The target is an addiction module toxin of the HicA family, or possibly one domain of it. The site spans a helix and the neighbouring strands, with hydrophobic side chains lying among lysines and arginines.

Target sequence: MPKLPVVSGKELIKVFGKIGFLFVRQRGDHVIMKHQDGRIVTIPLKKEIKKGTLKKGILNPLNISVEELIDLLK

Starting antibody Fv: VH: QVQLQQSGAEVKKPGSSVKVSCKASGGEISLMVISWVRQAPGQGLEWMGGIFVALGRTNYAQKFQGRVTITADESTSTAYMELSSLRSEDTAVYYCAQEDNDIRALKYWGKGTLVTVSS VL: SYVLTQPPSASGTPGQRVAISCSGSNSKIGSNEIHWYQQLPGAAPKLLIYSNKERPSGVPDRFSGSNSGTSASLAISRLQSEDEADYYCAAFDSSTYHWVFGGGTKVTVL

The two are predicted to dock like this:
């Protein structure tokens, strides 16, 4: 089982860009991105996103596996 | 406070290309949206295109599609606009402008770069 | 394509109120956030009003903006000689990710 990687907000913006999310705006220390299918993600601008926030708050709701995340970070 | 420093004035011949630079400071360039806006002598403002630097994603006004290329180099904090197949009608001041990411308005402007196209 | 239309000129004497309209071509202007830019002679444009009516820090309260369903407006109250400039409305079209500028209005202080 692959381990959940340590990622920054900037890296995660690039991940979501690769899967078709577009920049919408920045609200304080969060970036909002939207896919044409209506999905929305809110990404904290941190040097290290807490693992609970990453897995439970971002990946799970969008049905993105740890393996997929690792591949998109390459 | 965001500051945008543009390259100097240029004189070009018809049919050639020009590449104008826009160096940004006062923020992380990767999160910036940089637009290019031109103004011919005595004329209004005309949006050419823009880039969200983090993704390298560009959008171009239809009038300039195929002639304009907007790029960015994160390592030097610099955006570029290249306009090809120049004509006399392309004589203008070329501005770069940075969006405020919260309000989505072109808030910070460079001083402009005069490009003169003459034979 | 979306077009913003402004009168080419407007004028007033010191102390008067001048209003500049901005009309959209093919969409409800009232559903867009209209921004206004002031361009003094020889200078880059400066953000004057954002999101229809909001003033950035340092912009005097004699500049005001409004938006109705068919038109946006910039008003300059207590007109001063330094207000002589070109004024542009602008909008971001989120469906195309394009900016649109109005043609500009030259304000003359008589």
């Amino acid at each position: 089982m692959p381990k959940l990687p340590v990622v920054s907000g900037k890296e995660l913006i690039k991940v979501f860009g690769k899967i078709g999310f577009l920049f919408v705006r920045q609200r304080g220390d969060h970036v909002i991105m939207k896919h044409q299918d209506g999905r929305i993600v809110t990404i904290p601008l941190k040097k290290e996103i807490k693992k609970g926030t990453l897995k439970k708050g971002i990946l799970n709701p969008l049905n993105i596996s740890v393996e997929e995340l690792i591949d998109l970070l390459k | 406070q965001v500051q945008l420093q543009q390259s100097g004035a240029e004189v070009k011949k018809p049919g050639s290309s020009v590449k104008v630079s826009c160096k940004a400071s006062g923020g992380e360039i990767s999160l910036m949206v940089i637009s290019w806006v031109r103004q011919a002598p005595g004329q209004g403002l005309e949006w050419m295109g823009g880039i969200f630097v983090a993704l390298g994603r560009t959008n171009y006004a239809q009038k300039f599609q195929g002639r304009v290329t907007i790029t960015a180099d994160e390592s030097t904090s610099t955006a570029y606009m290249e306009l090809s197949s120049l004509r006399s009608e392309d004589t203008a001041v070329y501005y770069c402008a940075q969006e405020d990411n919260d309000i989505r308005a072109l808030k910070y402007w460079g001083k402009g770069t005069l490009v003169t196209v003459s034979s | 394509s979306y077009v913003l239309t402004q009168p080419p000129s407007a004028s007033g004497t010191p102390g008067q109120r001048v209003a500049i309209s901005c009309s959209g071509s093919n969409s409800k202007i009232g559903s867009n956030e209209i921004h206004w830019y002031q361009q003094l002679p020889g200078a880059a444009p400066k953000l004057l009003i954002y999101s229809n009516k909001e003033r950035p820090s340092g912009v005097p309260d004699r500049f005001s903006g409004s938006n109705s369903g068919t038109s946006a407006s910039l008003a300059i109250s207590r007109l001063q000689s330094e207000d002589e400039a070109d004024y542009y409305c602008a909008a971001f079209d989120s469906s195309t990710y394009h900016w649109v500028f109005g043609g500009g209005t030259k304000v003359t202080v008589l």

Binder residues carry the prefix VH or VL, target residues have none, and numbering is sequential along each chain. The helix presents K10, I13, K14 and G17, the strands contribute L22 through R27, and G28 and L45 lie in loops. All structures and effects described here are computed by prediction, not measured. Each trial alters the template, meaning the best design so far, initially the starting Fv.

## Trial 1: VH R104D/VL Y97K

VH R104 in CDR-H3 hydrogen-bonds to the V24 backbone and rests against R25. VL Y97 in CDR-L3 touches L22 and hydrogen-bonds to the F23 backbone. In predicted binding, the pair makes the binder far inferior to the template. No reliable pose emerges. Aspartate might seem suited to a basic target, but it has neither arginine's reach nor its hydrogen-bond donors, and both contacts with the strand backbone may be lost.

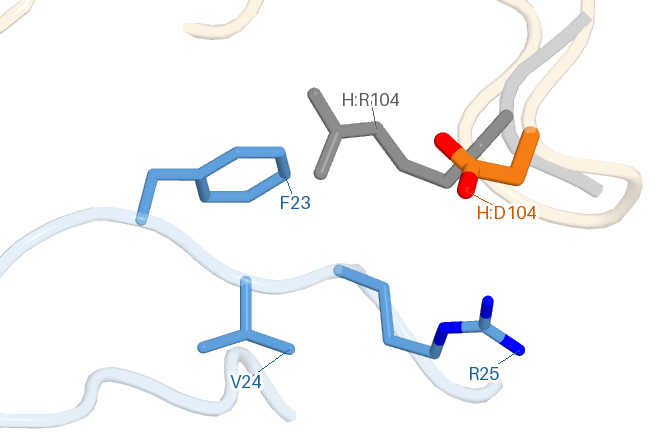
VH R104D near F23, V24 and R25, overlaid on the template's pose, with the old side chain gray, the new one orange and target residues blue. Dashes in these pictures mark polar contacts in a single prediction; a bond that most other predictions lack is treated as absent in the text.

## Trial 2: VH D102E/VH R104E

VH D102 makes backbone hydrogen bonds with R25 and R27 and a salt bridge with R27, while VH R104 holds V24 and R25. Relative to the template, the variant is predicted to bind far worse. Its placement is uncertain. A second acid at VH 104 again removes the donors, although the longer side chain at VH 102 could contribute.

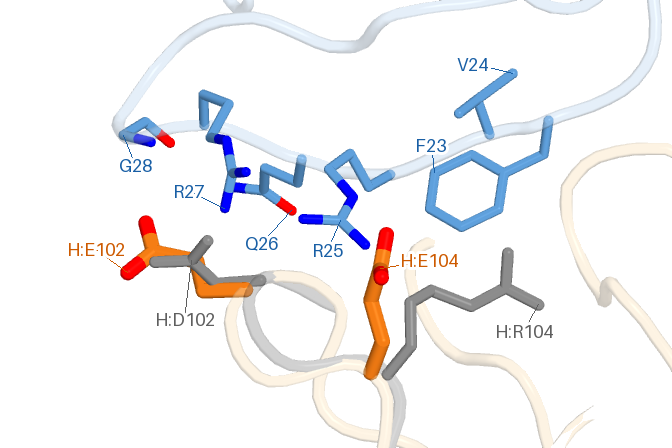
VH R104E/VH D102E overlaid on the template's pose, beside F23 through G28.

## Trial 3: VH E28Q/VH N101D

VH E28 in CDR-H1 forms a salt bridge with K10. VH N101 lies against F23 and Q26 and hydrogen-bonds to Q26, including backbone to backbone. Placed in the template, these changes shift predicted binding very unfavorably. No dependable complex results. Both preserve shape, so charge is the likely issue: one removes the partner of K10, and the other puts a carboxylate against an aromatic ring.

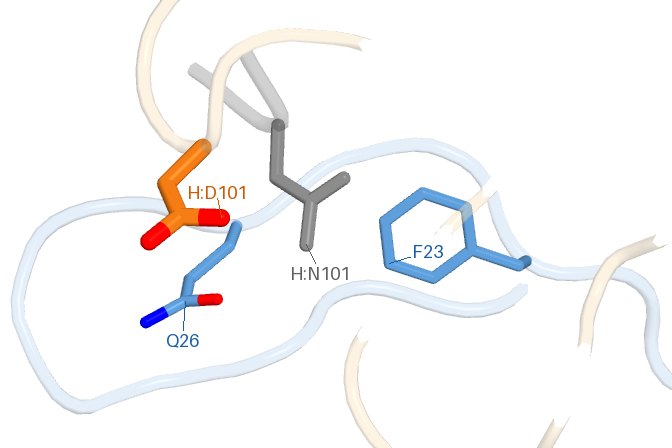
VH N101D overlaid on the template's pose, with F23 and Q26.

## Trial 4: VH R57F/VH D102I

VH R57 in CDR-H2 leans on L22, and VH D102 pairs with R27. The modelled interface after these changes is much less stable. The binder finds no convincing position. Isoleucine cannot form a salt bridge, and a rigid phenyl ring may fit beside L22 less easily than a flexible chain.

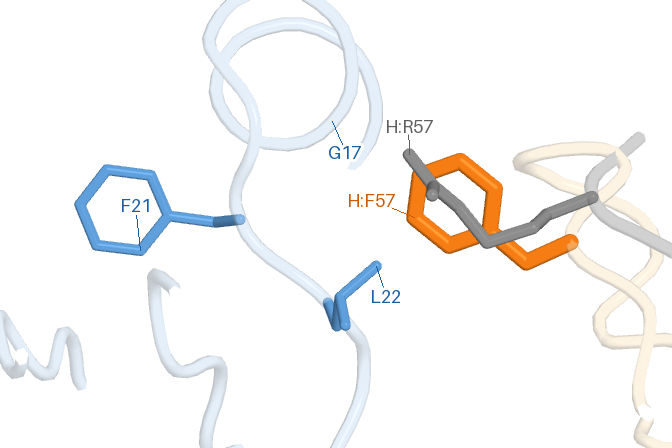
VH R57F with G17, F21 and L22.

## Trial 5: VH F52I/VH N101Y

VH F52 in CDR-H2 sits against I13 and F23, and VH N101 touches F23 and Q26. The pair is expected to leave the binder far inferior to the template. The prediction does not settle on a pose. Both positions border F23, so shrinking one side chain and enlarging the other may spoil the fit around that ring.

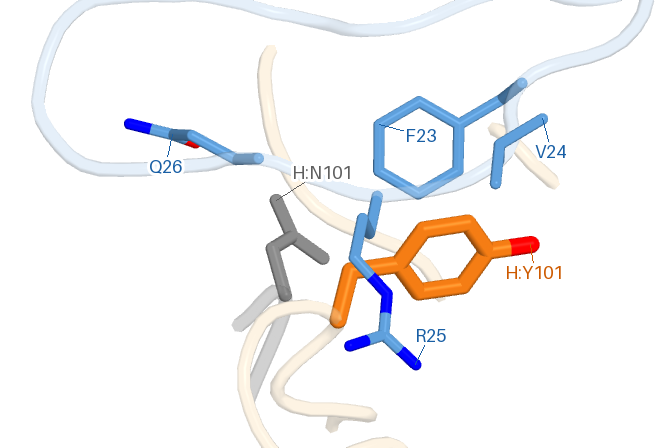
VH N101Y overlaid on the template's pose, beside F23, V24, R25 and Q26.

## Trial 6: VH L31Y/VH L55F

VH L31 contacts L45, while VH L55 lies along the helix at I13, K14 and G17. Compared with the template, this design is predicted to bind much more weakly. No trustworthy arrangement is found. Aromatic rings may be too bulky for one or both of these leucine sites.

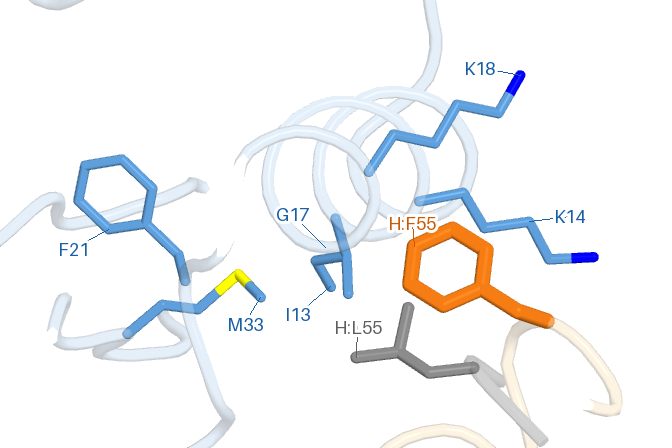
VH L55F with I13, K14, G17, K18, F21 and M33.

## Trial 7: VH L31V/VL Y97F

VH L31 meets L45, and VL Y97 engages L22 and the F23 backbone. In the template, these two changes move computed binding sharply in the unfavorable direction. The pose is unresolved. Although both are conservative, valine may fall short of L45, and phenylalanine lacks the hydroxyl that presumably bonds to F23.

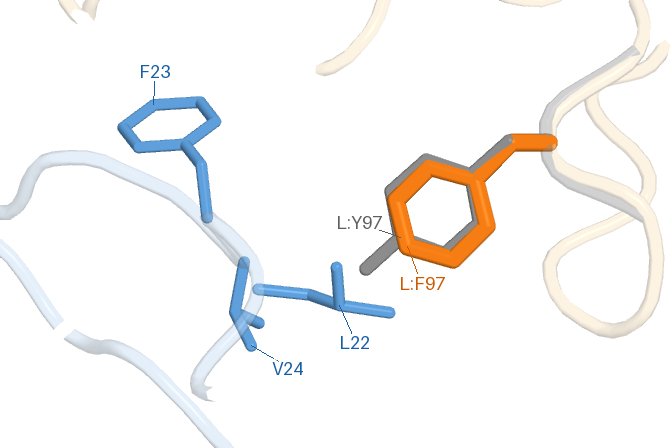
VL Y97F overlaid on the template's pose, with L22, F23 and V24.

## Trial 8: VH A54Q/VH D102Y

VH A54 only grazes I13 and K14, whereas VH D102 bonds with R25 and R27. The resulting interface is predicted to be far less stable. There is no credible pose to inspect. Losing the acid beside R27 is a plausible cause, as in trial 4, though a polar glutamine may also sit poorly against I13.

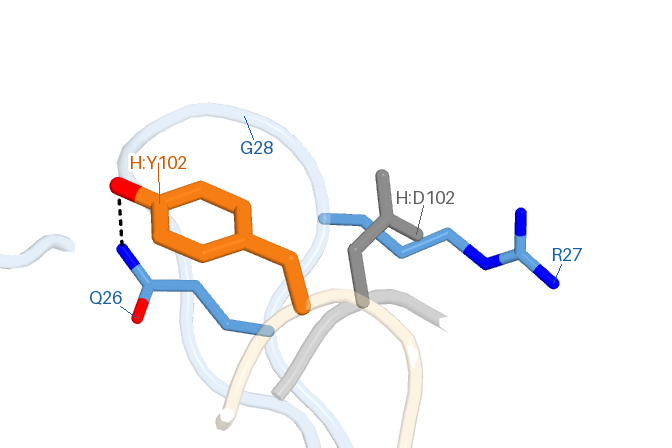
VH D102Y with Q26, R27 and G28.

## Trial 9: VH R57T/VL Y97D

VH R57 and VL Y97 both touch L22, and the tyrosine also bonds to the F23 backbone. For binding the target, the pair is predicted to make the binder inferior to the template. Neither new residue keeps a consistent contact, probably because both are too short. In CDR-H3, VH N101 loses its backbone pairing with Q26, and VH D102 trades its R27 salt bridge for a hydrogen bond to the G28 backbone.

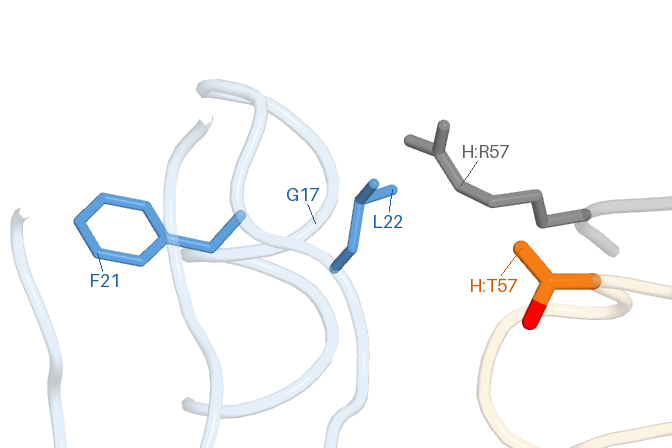
VH R57T with G17, F21 and L22.

## Trial 10: VH E28P/VH F52I

VH E28 pairs with K10, and VH F52 spans I13 and F23. Against the template, the variant is expected to bind far worse. It cannot be placed with confidence. Proline removes the charge and constrains CDR-H1, while isoleucine probably covers less of the hydrophobic patch. Either could account for the loss.

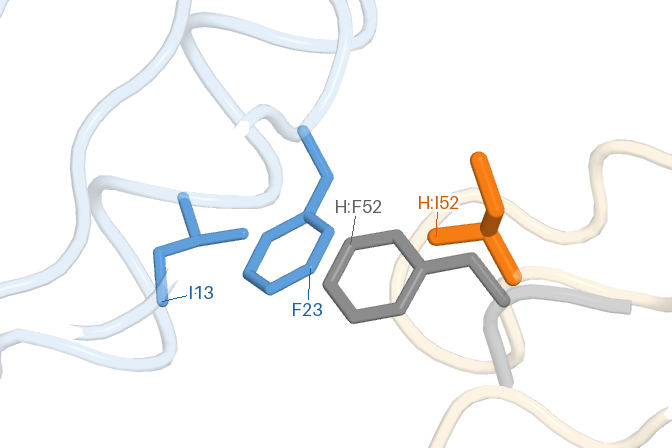
VH F52I overlaid on the template's pose, with I13 and F23.

## Trial 11: VH S30Q/VH R57F

VH S30 just brushes K10, and VH R57 rests on L22. Introduced into the template, the changes shift modelled binding unfavorably. Neither new side chain holds a lasting contact, and the binder moves. VH L31 now meets Q26 and D29, and VH F52 leaves I13 and gains Q26. The contact of VH V33 with F23 and the salt bridge from VH E28 to K10 disappear. The new position apparently does not make up for the lost grip on the helix.

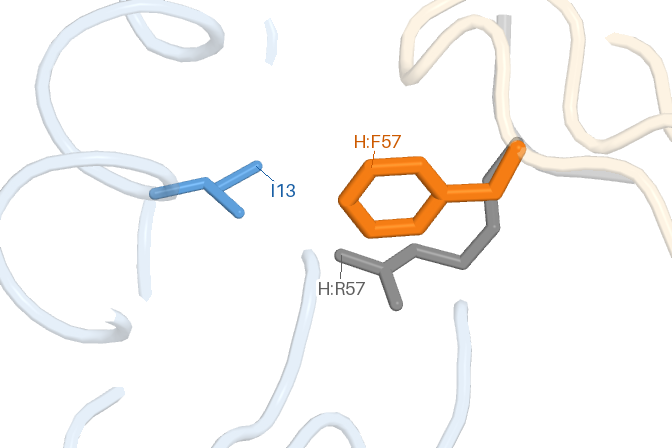
VH R57F with I13, the previous binder overlaid on the new pose.

## Trial 12: VH D102Y/VL Y97L

VH D102 holds R25 and R27, and VL Y97 holds L22 and F23. After these changes, the computed interface is much less stable. No well-defined pose appears. The pair removes an acid and a hydroxyl, probably costing polar contacts at both ends of the strand. The starting Fv remains the template.

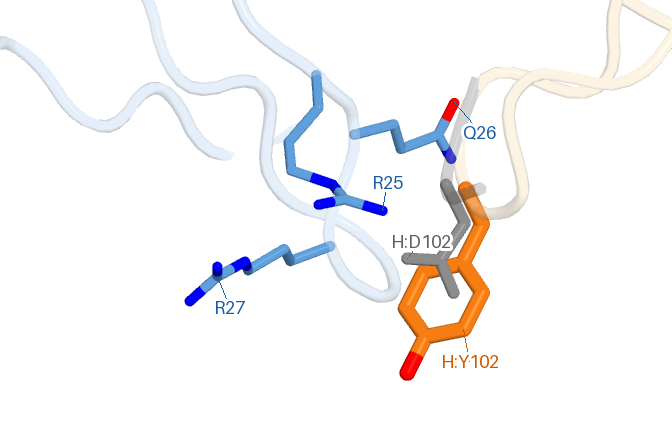
VH D102Y with R25, Q26 and R27.

## Trial 13: VH R57Q/VH D102E

VH R57 touches only L22, while VH D102 has its backbone bonds with R25 and R27 and its salt bridge with R27. In predicted binding, the pair makes the binder far superior to the template, and it becomes the new template.

VH Q57 lies against L22 and F23 and hydrogen-bonds to the F23 backbone. VH E102 bonds to the G28 backbone in place of the former contacts. VH L55 loses G17, VH N101 loses F23 and its backbone pairing with Q26, and VH R104 comes close to the like-charged R25. Glutamine plausibly suits the strand because it reaches the backbone without bringing positive charge to a basic surface, but neither change is tested alone. The tolerance of glutamate here points to VH R104E as the likelier problem in trial 2.

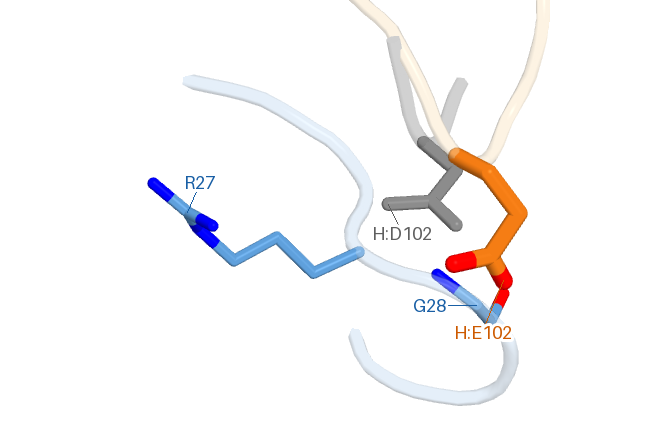
VH D102E with R27 and G28, the previous binder overlaid on the new pose.

## Trial 14: VH S30L/VH L55I

VH S30 skims K10, and VH L55 now contacts I13 and K14. Relative to the template, the variant is predicted to bind about the same, so it is not kept. VH L30 rests on K10, VH I55 touches I13 and G17, and VH N101 recovers F23 and its backbone pairing with Q26. These added contacts bring no evident benefit, and the structure does not show why.

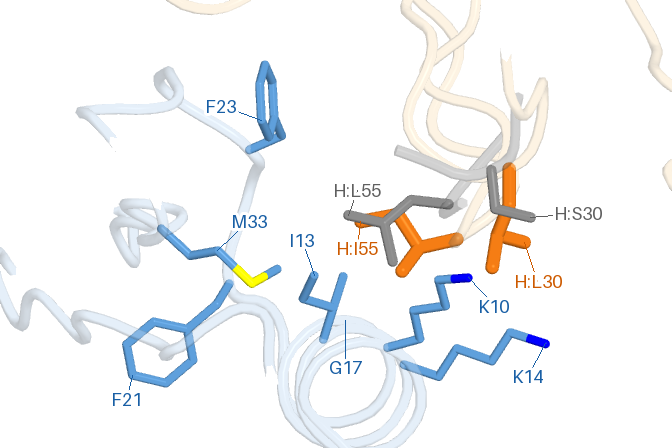
VH L55I/VH S30L with K10, I13, K14, G17, F21, F23 and M33.

## Trial 15: VH S30A/VL Y97P

VH S30 has only marginal contact with K10, and in this template VL Y97 lies against V24. The changes leave predicted binding about where it was, and the template stands. VH A30 touches K10, framework residue VH E74 gains a salt bridge with K10, and VL P97 has no persistent contact. The tyrosine may be dispensable now that VH Q57 bonds to the F23 backbone, though the gains at K10 could mask a loss.

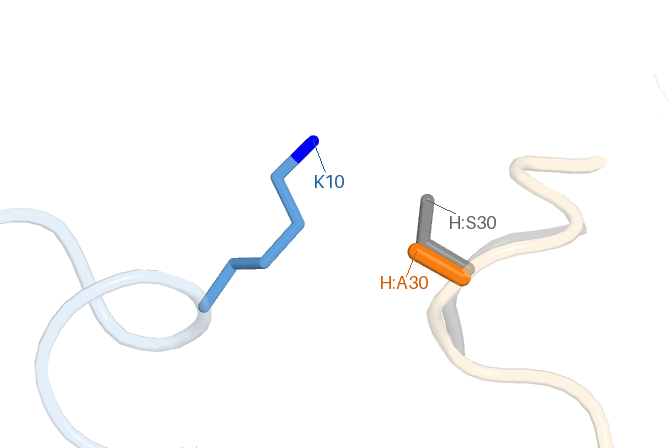
VH S30A with K10.

## Trial 16: VH R104L/VL Y97K

VH R104 bonds to the V24 backbone and lies against R25 despite their like charges, and VL Y97 touches V24. The interface after these changes is predicted to be far less stable. VH L104 still contacts R25 but cannot make the hydrogen bond, VL K97 finds no stable partner, and VH E102 loses G28. Since proline was tolerated at VL 97, losing the arginine is the likelier cause, although a lysine facing this basic target may also hurt.

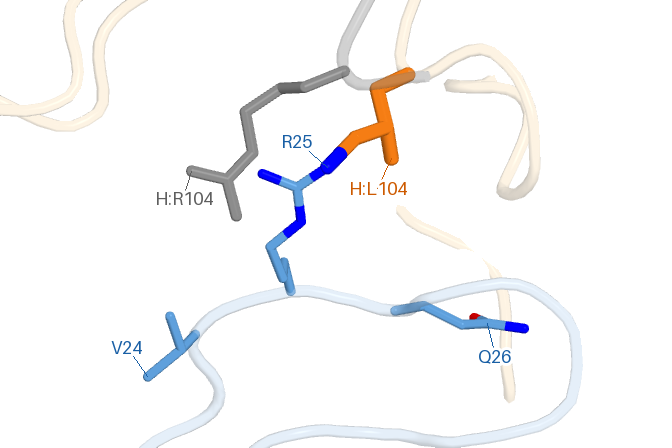
VH R104L with V24, R25 and Q26.

## Trial 17: VH A54L/VH L55I

VH A54 scarcely reaches I13 and K14, and VH L55 lies against both. The pair is predicted to make the binder superior to the template, and it is kept. VH L54 covers K10, I13 and K14, while VH I55 retains I13 and K14. VH S30 gains a hydrogen bond to K10, VH N101 regains F23 and its backbone pairing with Q26, and VH E74 loses a salt bridge with K14. Leucine likely fills spare room against I13 and the aliphatic stems of the lysines. Trial 14 included VH L55I without a net gain, which suggests VH A54L matters more but does not isolate it.

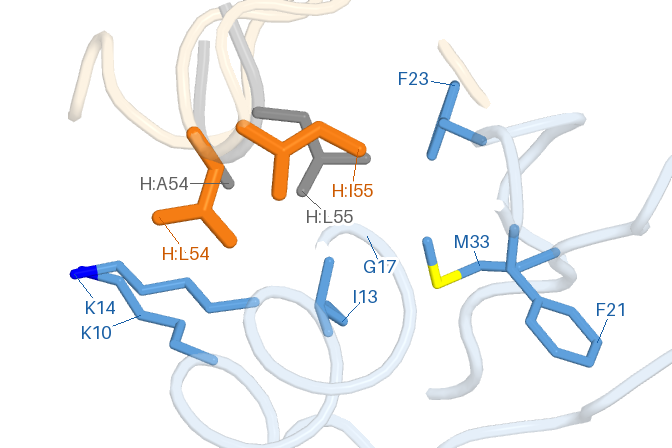
VH L55I/VH A54L with K10, I13, K14, G17, F21, F23 and M33.

## The resulting design

The best design overall carries VH A54L/VH L55I/VH R57Q/VH D102E. It is predicted to bind far better than the starting Fv, with a confidently modelled interface.

Final sequence: VH: QVQLQQSGAEVKKPGSSVKVSCKASGGEISLMVISWVRQAPGQGLEWMGGIFVLIGQTNYAQKFQGRVTITADESTSTAYMELSSLRSEDTAVYYCAQEDNEIRALKYWGKGTLVTVSS VL: SYVLTQPPSASGTPGQRVAISCSGSNSKIGSNEIHWYQQLPGAAPKLLIYSNKERPSGVPDRFSGSNSGTSASLAISRLQSEDEADYYCAAFDSSTYHWVFGGGTKVTVL

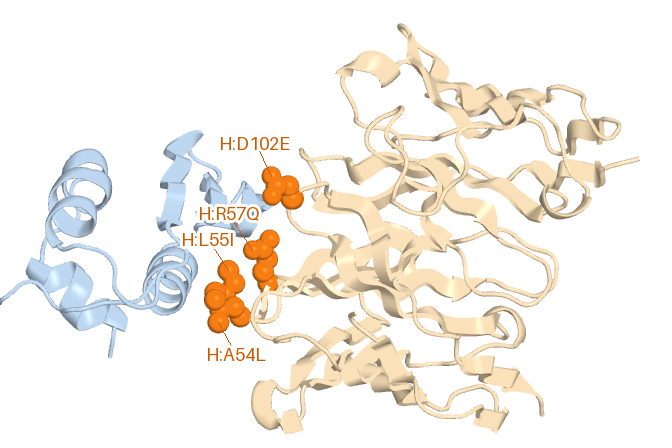
The whole final complex, with the target pale blue, the binder pale orange and side chains that differ from the start as orange spheres.

## What the target wants

Because every change comes paired, preferences at single positions are inferences. The predictions favor a hydrophobic core over I13 and F23, built from phenylalanine at VH 52, valine at VH 33 and medium aliphatic residues at VH 54 and VH 55. VH L31 extends it to K10 and L45, and VH E28 supplies an acid for K10. VH 30 tolerates serine, alanine or leucine.

Along the strand, they favor side chains that can reach the target's backbone: glutamine at VH 57 for F23 and glutamate at VH 102 for G28. VH N101 pairs with Q26. Arginine is favored at VH 104 despite neighbouring R25, even though its bond to V24 is absent from the final model. VL Y97 touches L22 and seems less essential once VH Q57 is present.

The predictions argue against adding acids merely because the target is basic, particularly at VH 101 and VH 104, and against removing the acids at VH 28 and VH 102. They also disfavor the variants with isoleucine at VH 52 or new aromatic rings at VH 31, VH 55, VH 57, VH 101 or VH 102.